# Substitutions in a minibinder against GatE

The binder covers a mostly helical surface of glutamyl-tRNA(Gln) amidotransferase subunit E (GatE), where hydrophobic side chains lie between polar and charged ones. All structures and binding effects described here are predicted by computation, not measured.

Target sequence, possibly a single domain of GatE: MKIKNSPNFVASILCSSITNLERKGLDAMLLKPEHIIESFELLASGKIPKESLEIIFESIMSGKSENVSIAMQSTDVSSMDEAELNRILDKIIQNNMDLVKERGEHAVVTLMGIAMKEVRGKASGKMVNDLLRKKVSEL

Starting binder, 81 residues: SRRRRRRERVRLAFRNVPAYLPAVVRRMPDVGESLALAYERAERLVERFSRRRGSPSDDPLGPLTEAELDEVLRVLAGELQ

Structure prediction before any mutation:
Amino acid sequence: MKIKNSPNFVASILCSSITNLERKGLDAMLLKPEHIIESFELLASGKIPKESLEIIFESIMSGKSENVSIAMQSTDVSSMDEAELNRILDKIIQNNMDLVKERGEHAVVTLMGIAMKEVRGKASGKMVNDLLRKKVSEL
Amino acid sequence: SRRRRRRERVRLAFRNVPAYLPAVVRRMPDVGESLALAYERAERLVERFSRRRGSPSDDPLGPLTEAELDEVLRVLAGELQ
Repeated sequence: MKIKNSPNFVASILCSSITNLERKGLDAMLLKPEHIIESFELLASGKIPKESLEIIFESIMSGKSENVSIAMQSTDVSSMDEAELNRILDKIIQNNMDLVKERGEHAVVTLMGIAMKEVRGKASGKMVNDLLRKKVSEL
Repeated sequence: SRRRRRRERVRLAFRNVPAYLPAVVRRMPDVGESLALAYERAERLVERFSRRRGSPSDDPLGPLTEAELDEVLRVLAGELQ
């Protein structure tokens, strides 16, 4: 089975994300190699979004969760169902239709702020942005 | 200071990469080989910079300038920007 994680992405996780958590005082010794690998495998299979990795790692490194499974449960980072995401984005667009009619594609910037607050950690920002732009362009 | 913060980031990255690299190589071999090469290049770069300054053997990152530390991070983490 191929994992779709690129070398640059994995390097940034190891060199930036984990080090940022350590600078907050969290304990990298609690984050075992199996935790890292399982998290990357979940990402590659689509079960978690990229934005969830740091949340999972933070839960483990703080001692709140012993493993990835418990971290996922306690932080509720599972990927949002596509139907639910689309429903949320459609509702956001409907509630801001005047802005969309006035600003066109430029409304997406404002809509992103609203949407990311609603989906926080359950969908990637890229996915939300792509869907918003598609939906706005279809009006 | 920015130099001290960058030196700490490099030091932690140099600890973290080898801690996880064997598992990455085992489970994601293409990714692991790329990361191992980047780590080797970063090590050689640190050795080159520290040799110019006669650094103590117990703190090879200590004498590096902010610009040198930035270059080490760029090599180690790939082209992340």

Each candidate is made from the best design so far, called the template, and compared with it. Substitutions are always in the binder.

## Y20L and V31L

With Y20L and V31L, the candidate ranks far lower and has no reliable pose. In the template, Y20 on helix 1 lies against target L14, I18, K32, P33 and I36 and hydrogen-bonds to the L31 backbone, a bond leucine's side chain cannot make. V31 on helix 2 covers target P7 and V10, so either substitution could be responsible.

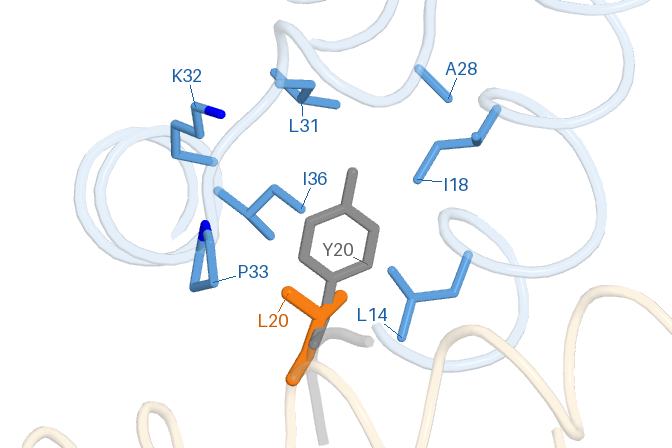
Y20L beside target I18, L31 and P33, with the old side chain gray, the new one orange and target residues blue. The close-ups each come from a single predicted structure, whose polar contacts are dashed; a bond that most other predictions lack is treated as absent in the text.

## A13Y, R15Q, N16Y and M28L

Predicted affinity is much lower with A13Y, R15Q, N16Y and M28L, and no dependable complex emerges. In the template, A13 touches target C15, R15 and N16 both engage target E22, and loop residue M28 meets target F40. Two bulky tyrosines may crowd helix 1, though their effect is not isolated.

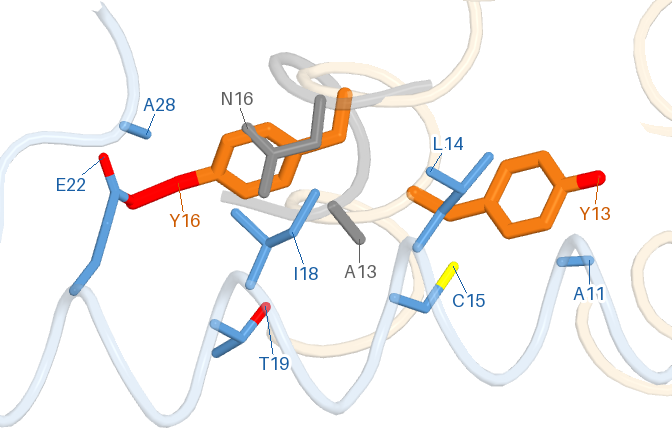
N16Y and A13Y near target C15, T19 and E22.

## L12Y, Y20L, L76V and A77L

Combining L12Y, Y20L, L76V and A77L ranks far lower, again without a trustworthy pose. Besides removing Y20, it alters L12, which rests on target T19 and E22, and two helix 3 residues near target C15. The recurrence of Y20L is suggestive but not conclusive.

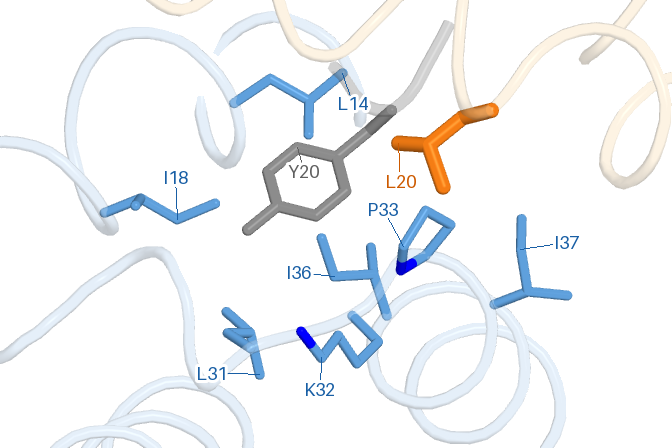
Y20L among target L14, I18, P33 and I36.

## R9W and L80I

R9W with L80I ranks lower. Like the arginine, W9 only grazes the target, so its large ring adds little packing. At the binder's tail, I80 loses the contact L80 made with target N8, which may contribute.

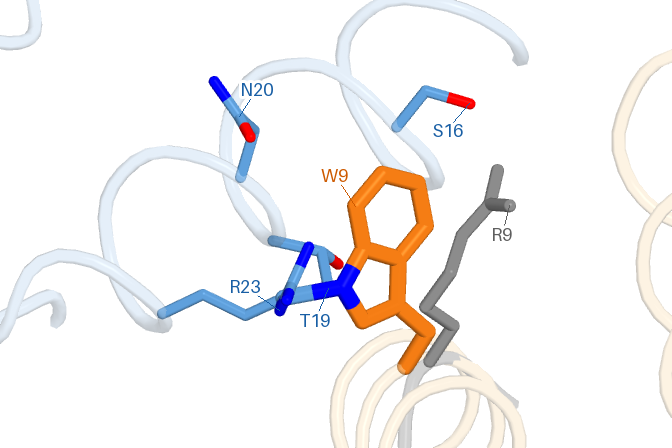
R9W near target T19 and R23.

## R5D and V24L

R5D and V24L give higher predicted affinity. On helix 1, R5 faced the like charge of target R23, whereas D5 forms a salt bridge with it. V24 hardly reached target I37, but the longer leucine contacts both V10 and I37. Binder R9 also gains a hydrogen bond to target N20, while nearing R23's positive charge. Charge pairing and fuller packing could both help, and this candidate becomes the template.

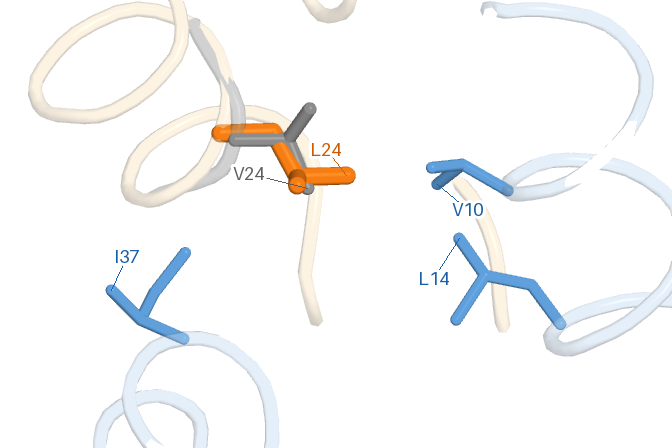
V24L with target V10, L14 and I37.

## L35I

L35I alone ranks higher and is carried forward. On helix 2, leucine contacted target A11, while isoleucine reaches V10 as well. The two are the same size, so branching closer to the backbone probably fits this hydrophobic patch better.

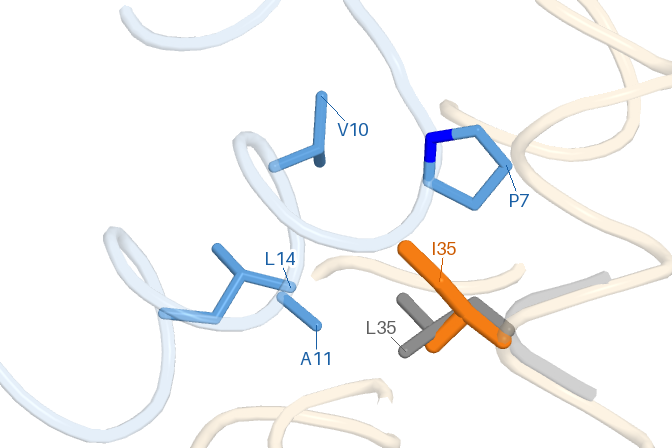
L35I beside target V10 and A11.

## N16D and I35L

Predicted affinity is far lower for N16D with I35L. N16 hydrogen-bonds to target E22, but aspartate lacks its amide donor and brings a negative charge toward that glutamate. The bond disappears, as does binder L12's contact with E22. Reverting position 35 also gives up target V10, so both substitutions probably cost something.

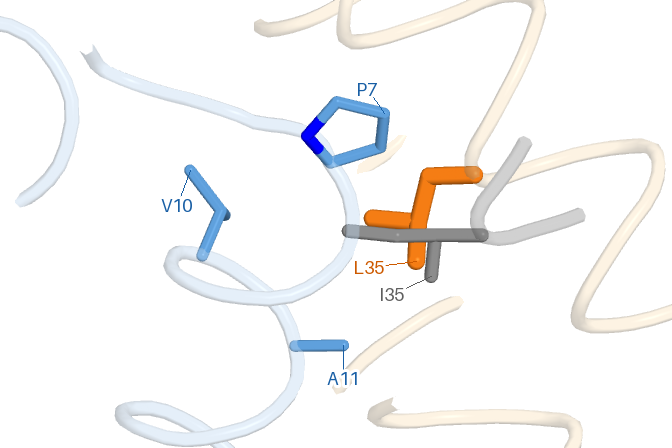
I35L near target P7, V10 and A11.

## L12Q, R15F, R27H and I35V

The candidate carrying L12Q, R15F, R27H and I35V ranks lower. Salt bridges from R15 to target E22 and from R27 to target E41 vanish. Q12 keeps target T19 but leaves E22, and the shorter V35 only brushes its patch. The losses are too widespread to assign to one substitution.

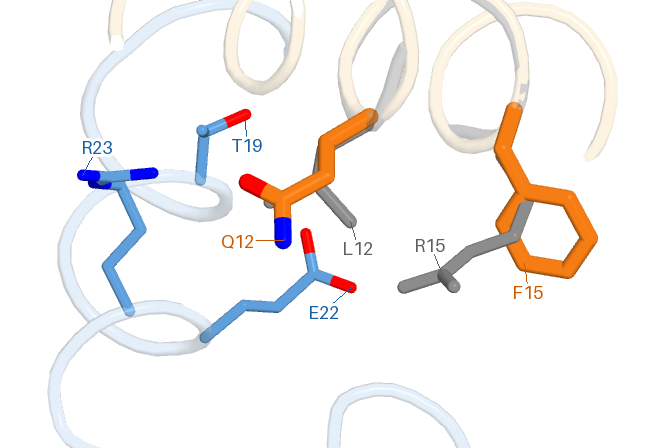
L12Q and R15F near target T19, E22 and R23.

## D59N and A77K

D59N plus A77K ranks higher and becomes the template. Loop position 59 has no lasting target contact before or after, and K77 on helix 3 touches target C15 as alanine did. Binder R9 gains packing with target T19, but A13, Y20 and L24 each lose some. The contacts do not explain the improvement.

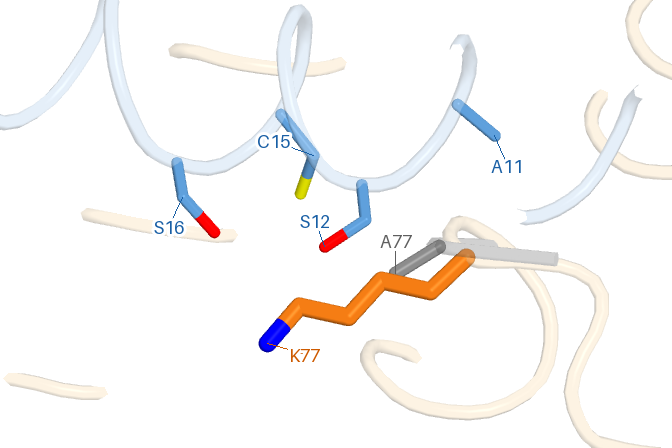
A77K beside target S12, C15 and S16.

## R9A and R27I

With R9A and R27I, predicted affinity is lower. Alanine gives up R9's packing on target T19 and hydrogen bond to N20. I27 still contacts target I37 but cannot pair with E41. These polar losses seem to outweigh new packing elsewhere and the removal of a like charge near target R23.

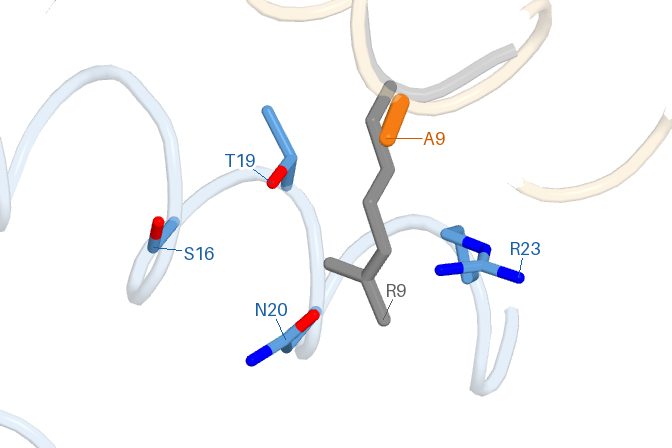
R9A near target T19, N20 and R23.

## L12I and Y20L

L12I with Y20L ranks much lower. I12 retains target T19 and E22. L20 finds hydrophobic partners but loses target I18, K32 and the hydrogen bond to the L31 backbone, while binder N16 lets go of target E22. This suggests that position 20 needs tyrosine's reach and hydroxyl, beyond hydrophobicity alone.

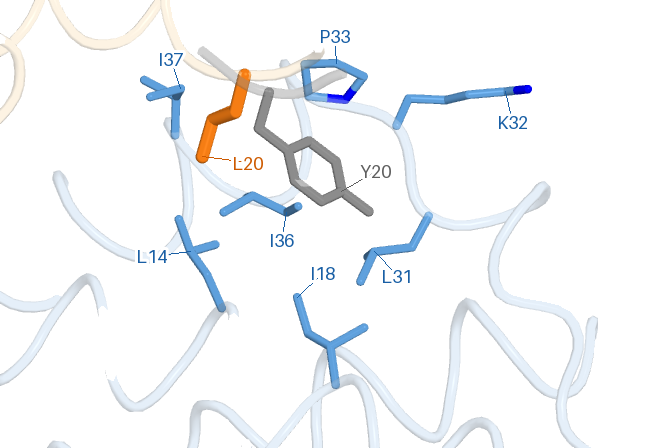
Y20L with target I18, L31, K32 and I37.

## L76W

On its own, L76W lowers predicted affinity. The tryptophan on helix 3 packs against target A11, which leucine scarcely touched. However, helix 1 trades contacts: binder E8 replaces D5 as the partner of target R23, and R9 loses target T19 and N20. The bulky ring may gain its contact by unsettling the wider fit.

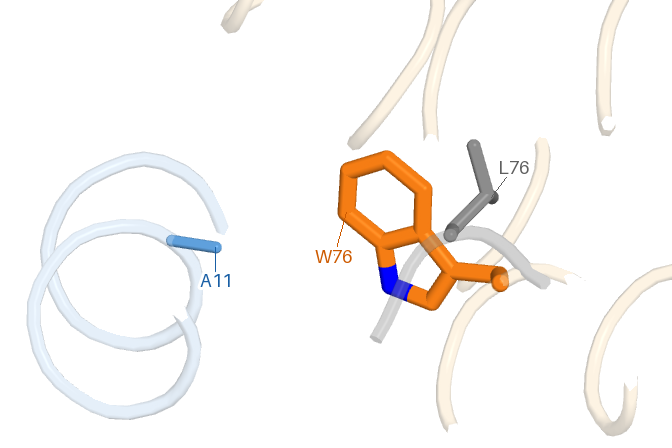
L76W beside target A11, with the old binder superimposed on the new pose.

## L12Y, A13L, K77R and G78N

Together, L12Y, A13L, K77R and G78N rank far lower. L13 packs on target C15, but Y12 loses target E22, R77 leaves C15, and N78 finds no stable partner. Binder R9 also detaches from target T19 and N20. Larger residues at 12 and 13 may hold helix 1 away, although the other substitutions could contribute.

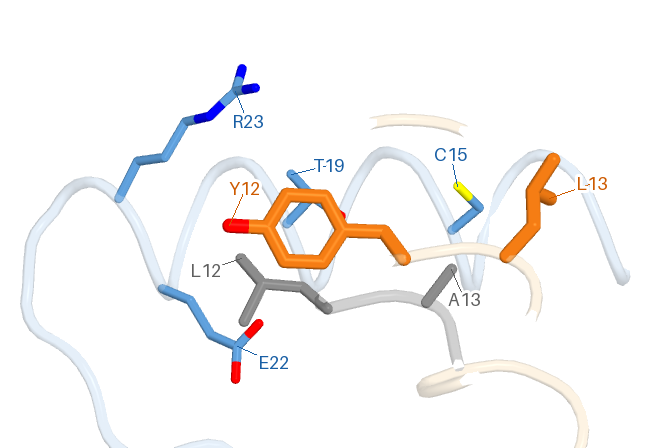
L12Y and A13L near target C15, T19 and E22.

## R9E, A13K, M28G and I35W

Predicted affinity is much lower for R9E, A13K, M28G and I35W, which yield no credible pose. Glycine removes the side chain that met target N5 and F40, and tryptophan may be too large for the patch at target V10 and A11. With a charge reversed at 9 and another added at 13, the cause remains open.

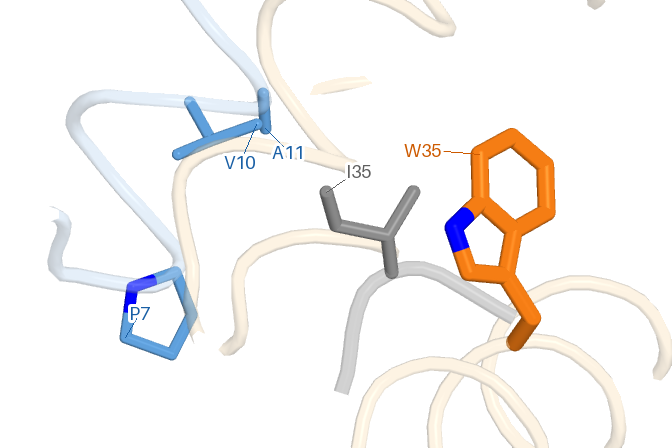
I35W near target P7, V10 and A11, with the candidate superimposed on the template's pose.

## A13R and S34D

A13R with S34D ranks far lower. R13 hydrogen-bonds to target N8 and contacts C15, and D34 stays against target P7. Yet the binder shifts, breaking D5's salt bridge to target R23 and R9's bond to target N20. The long arginine may force that movement, or a charge may sit poorly against the proline.

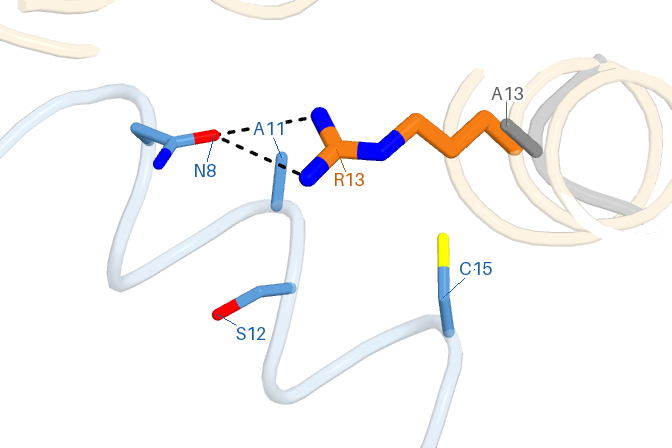
A13R near target N8 and C15, with the old binder superimposed on the new pose.

## R15Y and Y20K

The pair R15Y and Y20K has far lower predicted affinity and no reliable pose. Y15 cannot form a salt bridge with target E22. K20 replaces an aromatic ring with a flexible, charged chain, probably a poor match for target I18, P33 and I36.

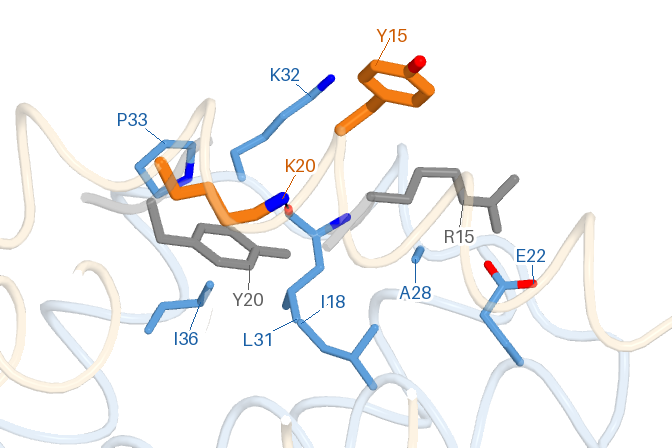
Y20K and R15Y near target I18, E22, P33 and I36.

## R9H

R9H ranks about the same, so the template stays. Histidine keeps the packing on target T19 and hydrogen-bonds to the target C15 backbone in place of N20. One polar side chain can apparently stand in for another here.

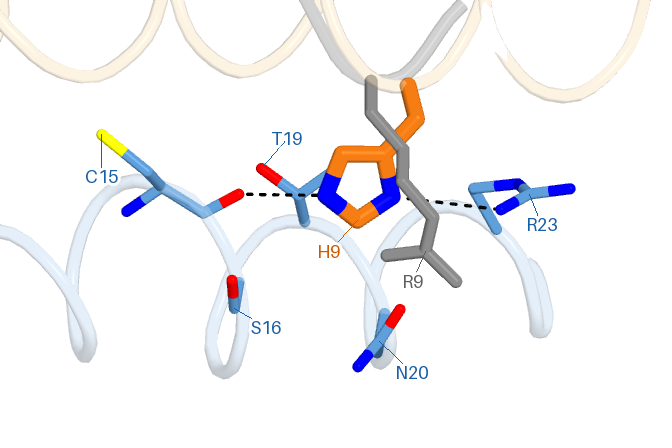
R9H with target C15, T19 and N20.

## R15A, A19R, V25I and S34A

With R15A, A19R, V25I and S34A, predicted affinity is higher, and all four are kept. A15 gives up the salt bridge to target E22, which is therefore dispensable in this combination. R19 only skims target A28, M29 and P33, and I25 stays off the interface. A34 meets target P7 as serine did, with a less polar side chain. Binder R9 leaves target T19, but it and L12 now pack against target R23, and A13 regains target C15. Helix 1 may seat better, though no single substitution can be credited.

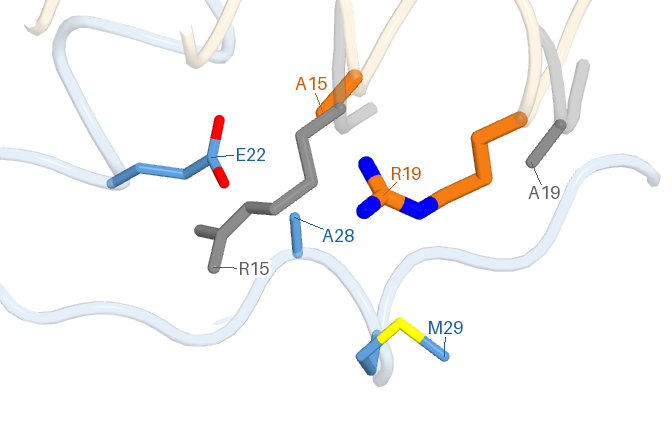
A19R and R15A near target E22, A28 and M29.

## The resulting design

That last candidate is the best overall, ranking far higher than the start with a confidently predicted interface. It carries R5D, R15A, A19R, V24L, V25I, S34A, L35I, D59N and A77K.

Final sequence: SRRRDRRERVRLAFANVPRYLPALIRRMPDVGEAIALAYERAERLVERFSRRRGSPSDNPLGPLTEAELDEVLRVLKGELQ

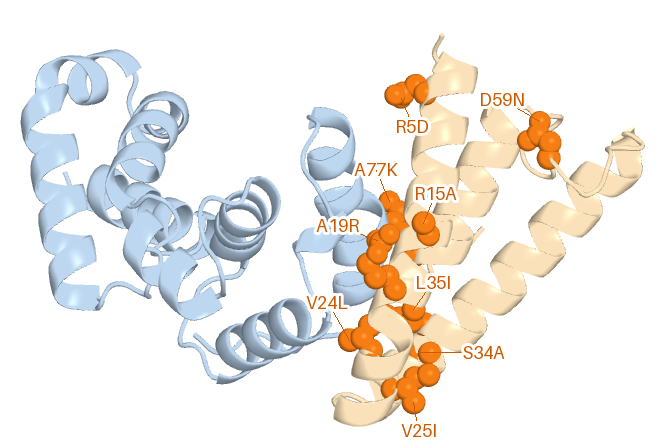
The final complex, with the target pale blue, the binder pale orange and side chains that differ from the start as orange spheres.

## What GatE wants from a binder

The predictions favor tyrosine at binder position 20, packed among target L14, I18, P33 and I36 and hydrogen-bonded to the nearby backbone. Every candidate replacing it ranks far lower, though each carries other substitutions too. Beside it, they favor a hydrophobic face of L24, M28, V31 and I35 over target P7, V10, I37 and F40, with isoleucine at 35 directly supported.

Along helix 1, the favored pattern is an acidic residue at 5 for target R23, arginine or histidine at 9, leucine at 12 over target T19, a small residue at 13 against target C15, asparagine at 16 for target E22, and arginine at 27 for target E41. Most of these preferences are inferred from combined substitutions.

The predictions argue against tryptophan at 76 and, less directly, against bulk at 13, negative charge at 16 and loss of the salt bridge at 27. A new local contact appears to be worth little if it disturbs the way helix 1 lies on the target.